Engineer: What is the target, and which sequences do we start from?

Analyst: It is an 8-oxoguanine DNA glycosylase/AP lyase, a DNA repair enzyme, from a Candidatus Bathyarchaeota archaeon, possibly just one domain of it. The binder is a nanobody.

Engineer: The target reads: MRDGFVRGLVDRRVSEFLSVYGAGDRRWFEELVFCILTANSSAETGIRCVEALKARGLIFDGSVGDVARVLREAGHRFWRVRAGFIVGARRWVPGLRARVLSFGEPVAMRRWLVSRIKGIGWKESSHFLRNVGILDVAIIDRHILRVMREYGLISWSGRTLTESRYLRYERILKGIAEELGIPVGVLDLYLWYIRTGKVLK

The starting nanobody reads: QVQLVESGGGLVRPGGSLRLSCAASGSISSLYSIGWYRQAPGKQRELVARIIVFDLLNYADSVKGRFTISRDNAKNAVYLQMNSLKPEDTAVYYCNARLNLYDSEQYWGQGTQVTVSS

Predicted complex (target, then binder):
Amino acid sequence: MRDGFVRGLVDRRVSEFLSVYGAGDRRWFEELVFCILTANSSAETGIRCVEALKARGLIFDGSVGDVARVLREAGHRFWRVRAGFIVGARRWVPGLRARVLSFGEPVAMRRWLVSRIKGIGWKESSHFLRNVGILDVAIIDRHILRVMREYGLISWSGRTLTESRYLRYERILKGIAEELGIPVGVLDLYLWYIRTGKVLK
Amino acid sequence: QVQLVESGGGLVRPGGSLRLSCAASGSISSLYSIGWYRQAPGKQRELVARIIVFDLLNYADSVKGRFTISRDNAKNAVYLQMNSLKPEDTAVYYCNARLNLYDSEQYWGQGTQVTVSS
């Protein structure tokens, strides 16, 4: 793909995702919380906030108020609303992994996540699946949409995507990933590296 | 229509360097991909390096760390810097361009010979 240094960073990150695939419900829920916290925020903010919640035992327990306070202290701009989303999502922790996998295909998995979990849209559900090792999904945020439009691949208006547009744009990215011999969920890491010089999750 | 003309091939000793150039007759900034393939005697043509959409770079494993592809949009040219050359790099090197992801139409240059020999 790219030079050996970048490929090494990407391969290490992918190995981390694949290791999460075999983990249990609690590890999957931690990743879901990360994705709730990265919506309209940065991966750095999401990582910082998850670590702060873990240090206080607040991923799986604690009130909305306790979660909100820790998120606010960690600097999350949307701390009040996201705390509610996290606590509300805790009901799904028992059996989370098996339930998501029961849908078979990533489109069906995302439909369930989007319909059942507040704070999880098509980008967040795709991000979650990729981070737990289901790599055949594209993570299409505003940055990726801007880049795709700049290259003339899409005519995006600036609005949030419908499901059908998300899947149509995902197919374009899958074509590019196939040419490179990588899963589309891995392509995202390279696109962000070109823009930022970093390989995050 | 895109016309591609390679130059810079030649004879070089193992460990040496060469720089290939590919001059294009049309704009290369709008292509799906542009890059280099090579074909050694008795072997199939293989990818060496290419620049694809989003400025993504794609290298064959056998050349990673030794070869560098680049382009100059103002000169409408693509370059392949080949360092630490080995006898197994001996081949005819072809410039190649593709217009679209879903269109199989490709454009090829005439090829330039690279020979790595003592």
């Amino acid at each position: 793909m790219r030079d050996g240094f970048v490929r090494g960073l990407v391969d290490r990150r992918v190995s981390e995702f694949l290791s999460v695939y075999g983990a249990g419900d609690r590890r999957w829920f931690e990743e879901l919380v990360f994705c709730i916290l990265t919506a309209n925020s940065s991966a750095e903010t999401g990582i910082r906030c998850v670590e702060a919640l873990k240090a206080r035992g607040l991923i799986f327990d604690g009130s909305v108020g306790d979660v909100a306070r820790v998120l606010r202290e960690a600097g999350h701009r949307f701390w009040r609303v996201r705390a509610g989303f996290i606590v509300g999502a805790r009901r799904w922790v028992p059996g989370l992994r098996a339930r998501v996998l029961s849908f078979g295909e990533p489109v069906a998995m995302r439909r369930w996540l989007v319909s059942r979990i507040k704070g999880i849209g098509w980008k967040e559900s795709s991000h979650f699946l990729r981070n737990v090792g289901i790599l055949d999904v594209a993570i299409i945020d505003r940055h990726i949409l801007r880049v795709m439009r700049e290259y003339g691949l899409i005519s995006w208006s600036g609005r949030t995507l419908t499901e059908s547009r998300y899947l149509r744009y995902e197919r374009i990215l899958k074509g590019i990933a196939e040419e490179l011999g990588i899963p589309v969920g891995v392509l995202d890491l390279y696109l962000w590296y070109i823009r930022t010089g970093k390989v995050l999750k | 229509q895109v016309q591609l003309v390679e130059s810079g091939g030649g004879l070089v000793r193992p460990g040496g360097s060469l720089r290939l150039s590919c001059a294009a007759s049309g704009s290369i900034s709008s292509l799906y991909s542009i890059g280099w393939y090579r074909q050694a005697p008795g072997k199939q043509r293989e990818l060496v390096a290419r620049i694809i959409v989003f400025d993504l770079l794609n290298y064959a494993d056998s050349v990673k760390g030794r070869f560098t592809i680049s382009r100059d949009n103002a000169k409408n040219a693509v370059y392949l810097q080949m360092n630490s050359l080995k006898p197994e790099d001996t081949a005819v090197y072809y410039c190649n361009a593709r217009l679209n992801l879903y269109d199989s139409e490709q454009y090829w240059g005439q090829g330039t010979q690279v020979t790595v020999s003592s």

Where is the site?

Analyst: It is a mostly helical, largely hydrophobic surface including target Y151, I176, L180 and L191, with acidic E179 alongside. Numbering is sequential along each chain, without an antibody scheme. All structures and binding changes here are computed, and none is confirmed by measurement.

Engineer: Take L57E/N58W in the binder's CDR2. L57 grazes target M1 and R2, and N58 rests against L180.

Analyst: The predicted effect is negative, so the starting design remains the incumbent. The mutant has no reliable placement. Tryptophan may crowd L180, but the new charge could also be responsible.

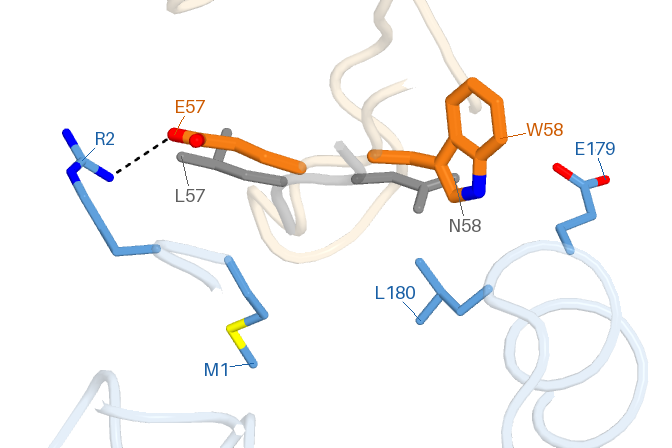
L57E/N58W near target M1, R2, E179 and L180, with old side chains gray, new ones orange and target residues blue. Each close-up shows one of several predicted models, with close polar atoms joined by dashes; a bond that most other predictions lack is treated as absent in the text.

Engineer: What about Y32V/D55V? Y32 in CDR1 lies against target E179, while D55 in CDR2 skims R2 and Y151.

Analyst: Computed binding goes down, and the pose is uncertain. Valine may be too short to replace the tyrosine, or its branching may strain the loop at 55.

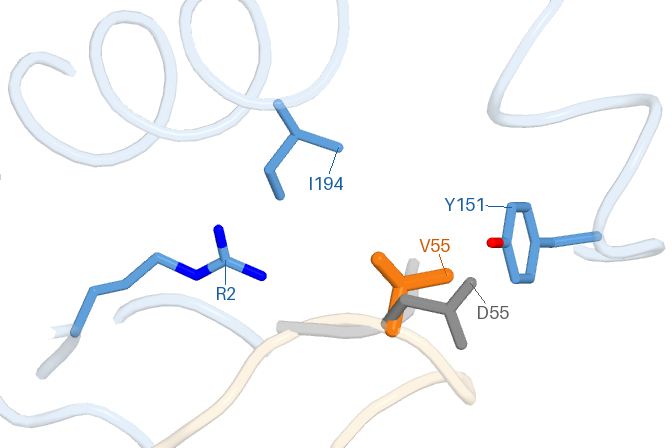
D55V overlaid on the earlier pose, near target R2, Y151 and I194.

Engineer: And F54W/L57M? F54 in CDR2 sits among target V147, M148, Y151, L153, L173, I176 and L191; L57 brushes M1 and R2.

Analyst: That pair is predicted to be damaging, with no dependable pose. The pocket around F54 may be too tight for an indole, although L57M could contribute.

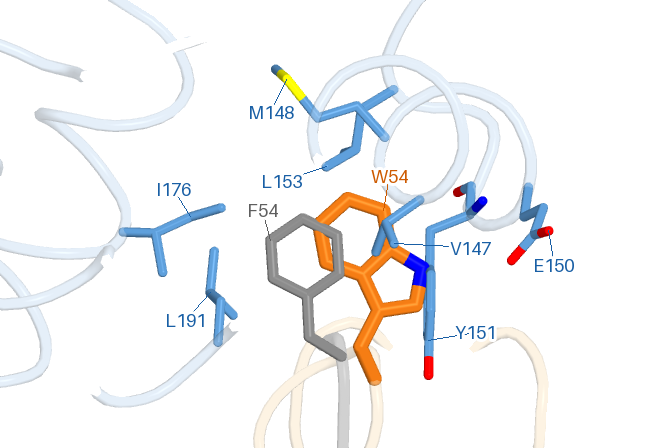
F54W overlaid on the earlier pose, among target V147, M148, Y151 and L191.

Engineer: How does I52L fare? This CDR2 isoleucine leans on target L180.

Analyst: It is predicted to be advantageous and becomes the incumbent. L52 keeps the L180 contact. Binder Y32 now reaches target I176, binder L56 reaches L187, and the F54 backbone hydrogen-bonds to Y151. Moving the side chain's branch outward probably lets the neighbors settle closer.

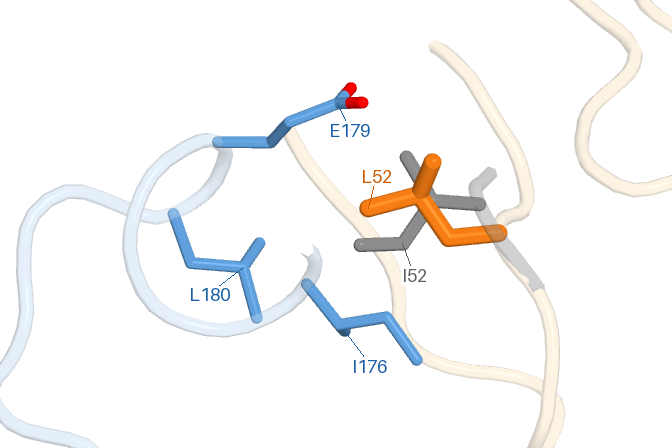
I52L beside target I176, E179 and L180.

Engineer: With L52 in place, consider V53T. V53 in CDR2 contacts target Y151 and I176.

Analyst: Computed binding goes down sharply, and no convincing pose emerges. Threonine keeps valine's shape but trades a methyl for a hydroxyl, which may be costly in these hydrophobic surroundings.

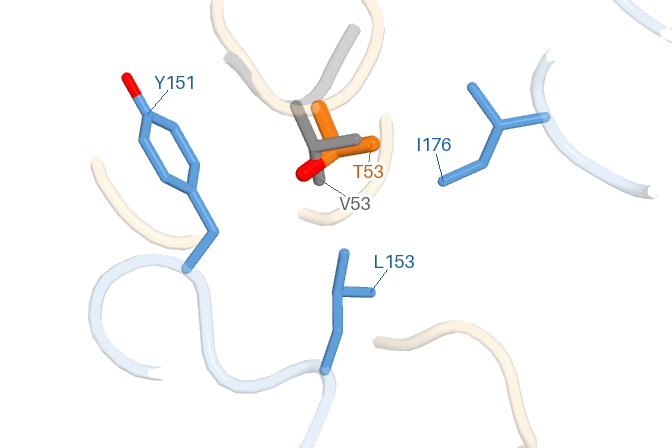
V53T beside target Y151, L153 and I176.

Engineer: What of F54M/L56M? F54 fills its pocket, and L56, also in CDR2, meets target L180, L187, L191 and I194.

Analyst: The predicted effect is strongly negative, with no trustworthy placement. Both positions stay hydrophobic, so shape probably matters: flexible methionines may replace a flat ring and a branched chain poorly.

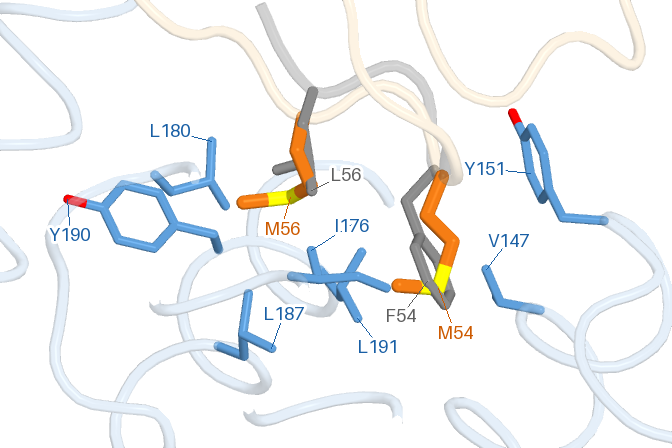
F54M/L56M among target V147, Y151, I176, L187 and L191.

Engineer: Now L52R, replacing the leucine against target L180.

Analyst: It is predicted to be highly damaging, and the mutant finds no settled pose. Despite acidic E179 nearby, a long charged chain seems unsuited to a spot that accommodates isoleucine and leucine.

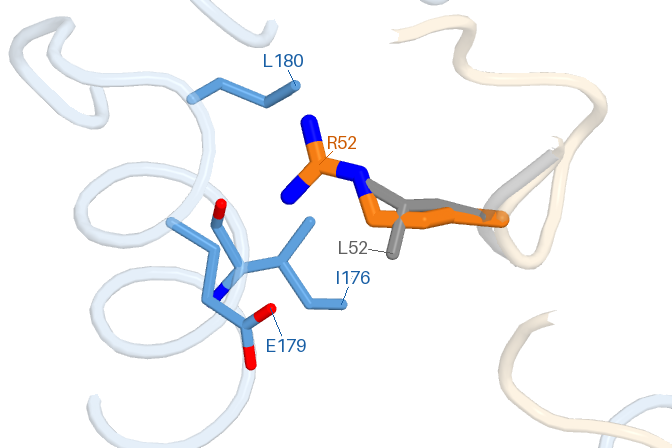
L52R overlaid on the earlier pose, near target I176, E179 and L180.

Engineer: How about F54Y/L57F/R98Y/L101F? F54 occupies the pocket and L57 grazes target M1 and R2. In CDR3, R98 forms a salt bridge with E179, and L101 touches I172 and G175.

Analyst: Computed binding goes down steeply, leaving the placement unresolved. Burying a hydroxyl in the pocket and removing a salt bridge are both plausible costs, but no substitution is isolated.

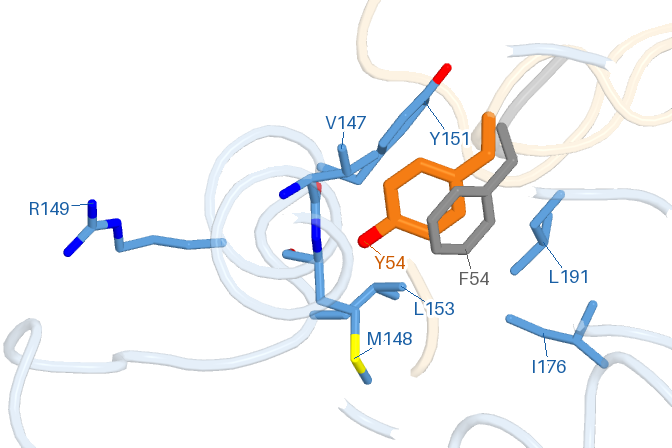
F54Y overlaid on the earlier pose, among target V147, M148, Y151 and L191.

Engineer: And S29L/L31F/R50K/L56R? S29 and L31 in CDR1 skim target Y151. R50 in CDR2 forms a salt bridge with E179, and L56 covers the patch around L191.

Analyst: The predicted effect is heavily negative, without a credible pose. Arginine at 56 would bring charge onto a hydrophobic surface, and lysine at 50 may pair less well with E179. The CDR1 changes could matter too.

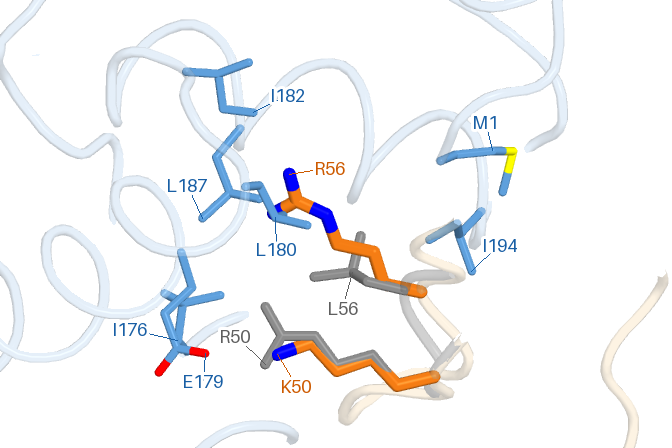
L56R and R50K overlaid on the earlier pose, near target E179, L180, L187 and I194.

Engineer: What happens with D55G/L101Q? D55 lightly touches target Y151 and I194, and L101 lies against I172 and G175.

Analyst: Computed binding goes up substantially, and this mutant becomes the incumbent. Q101 hydrogen-bonds to the I172 backbone, while G55 keeps the same faint contacts. The amide may secure the edge of the site, and glycine may relax the CDR2 turn, but their shares cannot be separated.

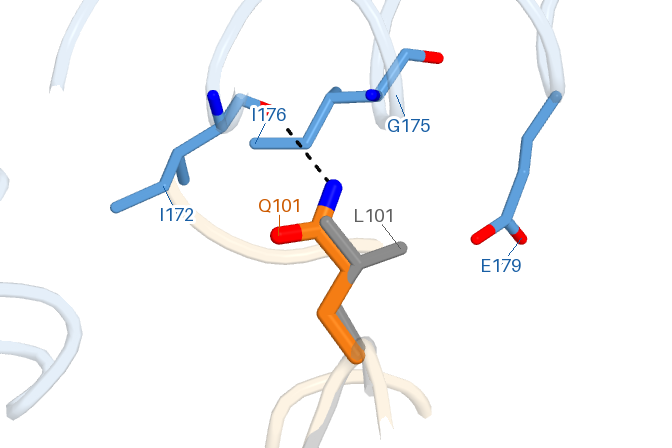
L101Q beside target I172, G175, I176 and E179.

Engineer: On that background, take Y32R/Y59A. Y32 now contacts target L153, I176 and E179, hydrogen-bonding to the last. Y59 in CDR2 just reaches D3.

Analyst: This is predicted to be very damaging. R32 makes a salt bridge with E179 but lacks the ring's hydrophobic contacts, and A59 grazes R2. Binder F54 loses its backbone bond to Y151, and L56 leaves L187 and I194. The new charge pair apparently cannot repay the lost packing, though Y59A may share the blame.

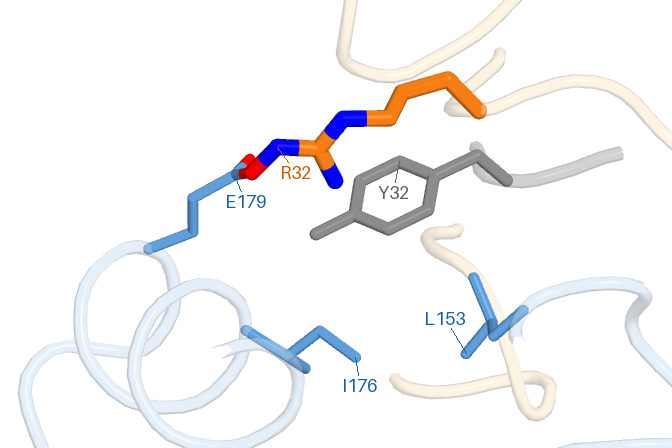
Y32R beside target L153, I176 and E179.

Engineer: Then L31K/Y32G/F54Y/R98Q? L31 brushes target Y151, Y32 spans L153, I176 and E179, F54 sits in the pocket, and R98 pairs with E179.

Analyst: Computed binding goes down a long way, and the pose is undetermined. The mutant strips a ring, adds a hydroxyl in the pocket and removes a salt bridge, any of which might explain it.

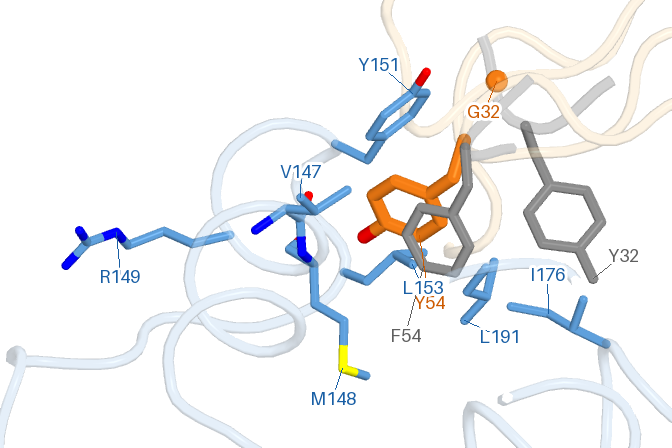
F54Y and Y32G overlaid on the earlier pose, near target Y151, L153, I176 and L191.

Engineer: What does V53T do now that G55 and Q101 are present? V53 still contacts target Y151 and I176.

Analyst: The predicted effect is again strongly negative, with no reliable pose. The hydroxyl seems to suit this background no better.

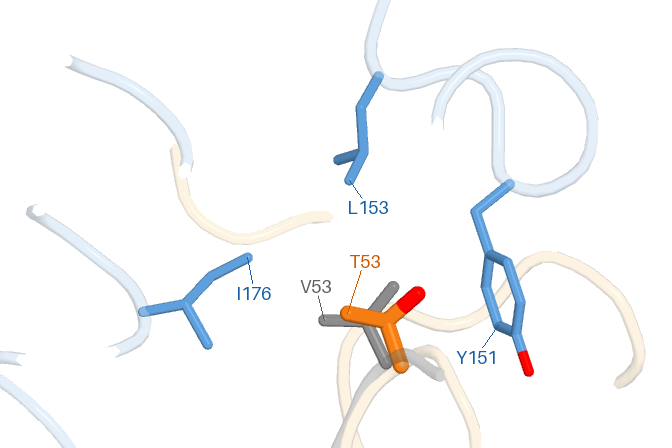
V53T overlaid on the earlier pose, beside target Y151, L153 and I176.

Engineer: And S29K/V53T/Y102N/E105Q? S29 skims target Y151, and V53 contacts Y151 and I176. In CDR3, Y102 grazes I172, while E105 has no lasting target contact.

Analyst: The combination is predicted to be advantageous and becomes the incumbent. T53 retains only I176, and K29, N102 and Q105 make no persistent contact. The F54 backbone bond to Y151 and the L56 contact with L187 disappear, so the contacts do not explain the gain. The binder's more positive charge might help near E179. Since V53T alone lowers computed binding, its effect appears to depend on context.

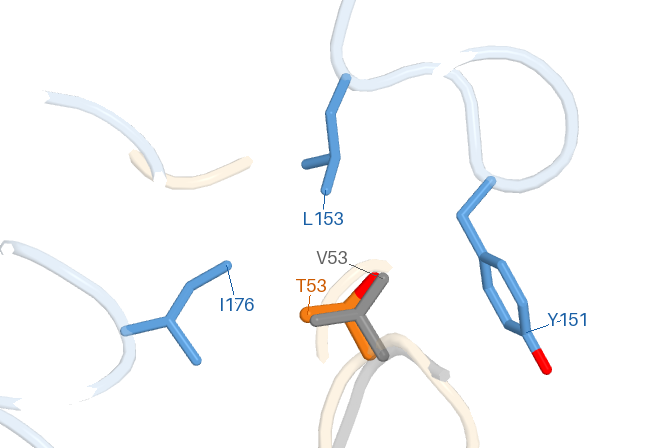
V53T beside target Y151, L153 and I176.

Engineer: What about L57P? L57 now rests on target R2 and shares a backbone-to-backbone hydrogen bond with M1.

Analyst: It is predicted to be tolerated, with essentially no change, so the incumbent stays. P57 keeps R2 but loses the hydrogen bond, consistent with proline's missing backbone NH. Binder L52 gains E179, while L56 loses I194 and N58 loses L180. A stiffer loop may offset those losses.

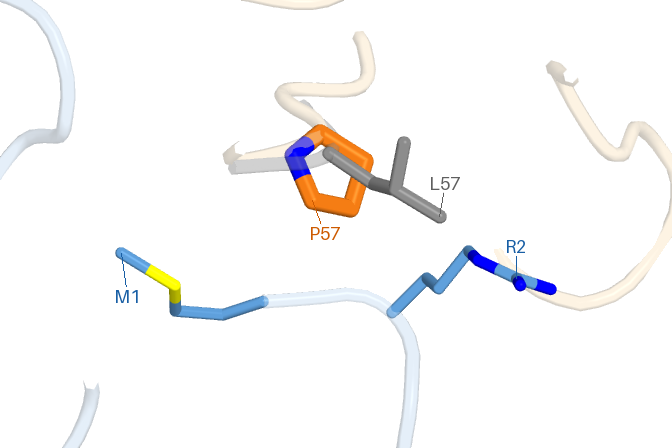
L57P beside target M1 and R2.

Engineer: Which design is best overall?

Analyst: The one carrying S29K/I52L/V53T/D55G/L101Q/Y102N/E105Q. Its predicted binding is far better than the start's, with moderate confidence in the interface. Its sequence is: QVQLVESGGGLVRPGGSLRLSCAASGSIKSLYSIGWYRQAPGKQRELVARILTFGLLNYADSVKGRFTISRDNAKNAVYLQMNSLKPEDTAVYYCNARLNQNDSQQYWGQGTQVTVSS

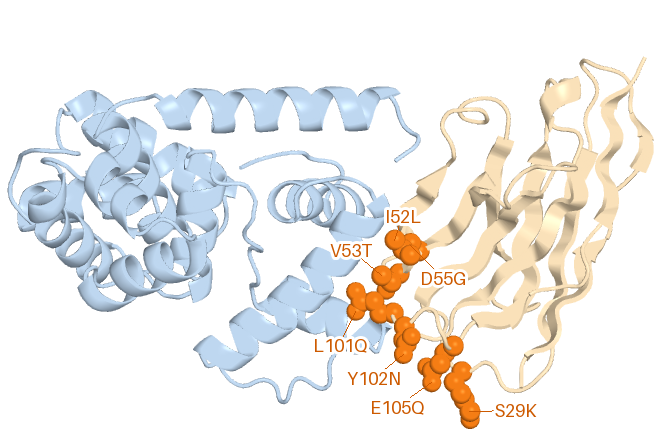
The final complex, with the target pale blue, the binder pale orange and side chains differing from the start as orange spheres.

Engineer: So what does this target want from a binder?

Analyst: The predictions favor a hydrophobic CDR2 core: F54 in the pocket lined by target V147, M148, Y151 and L191, L52 against L180, and L56 against L191 and I194. Around target E179 they favor binder R50 and R98 for salt bridges, plus Y32, which combines a hydrogen bond with ring contacts to L153 and I176. Glycine at 55 and glutamine at 101 are favored as a pair, and position 57 accepts proline.

They argue against charge at 52 and against threonine at 53 without its accompanying substitutions. Every mutant replacing Y32, R50, F54, L56, N58 or R98 also has lower computed binding, though always alongside other changes, so keeping those residues is the cautious choice.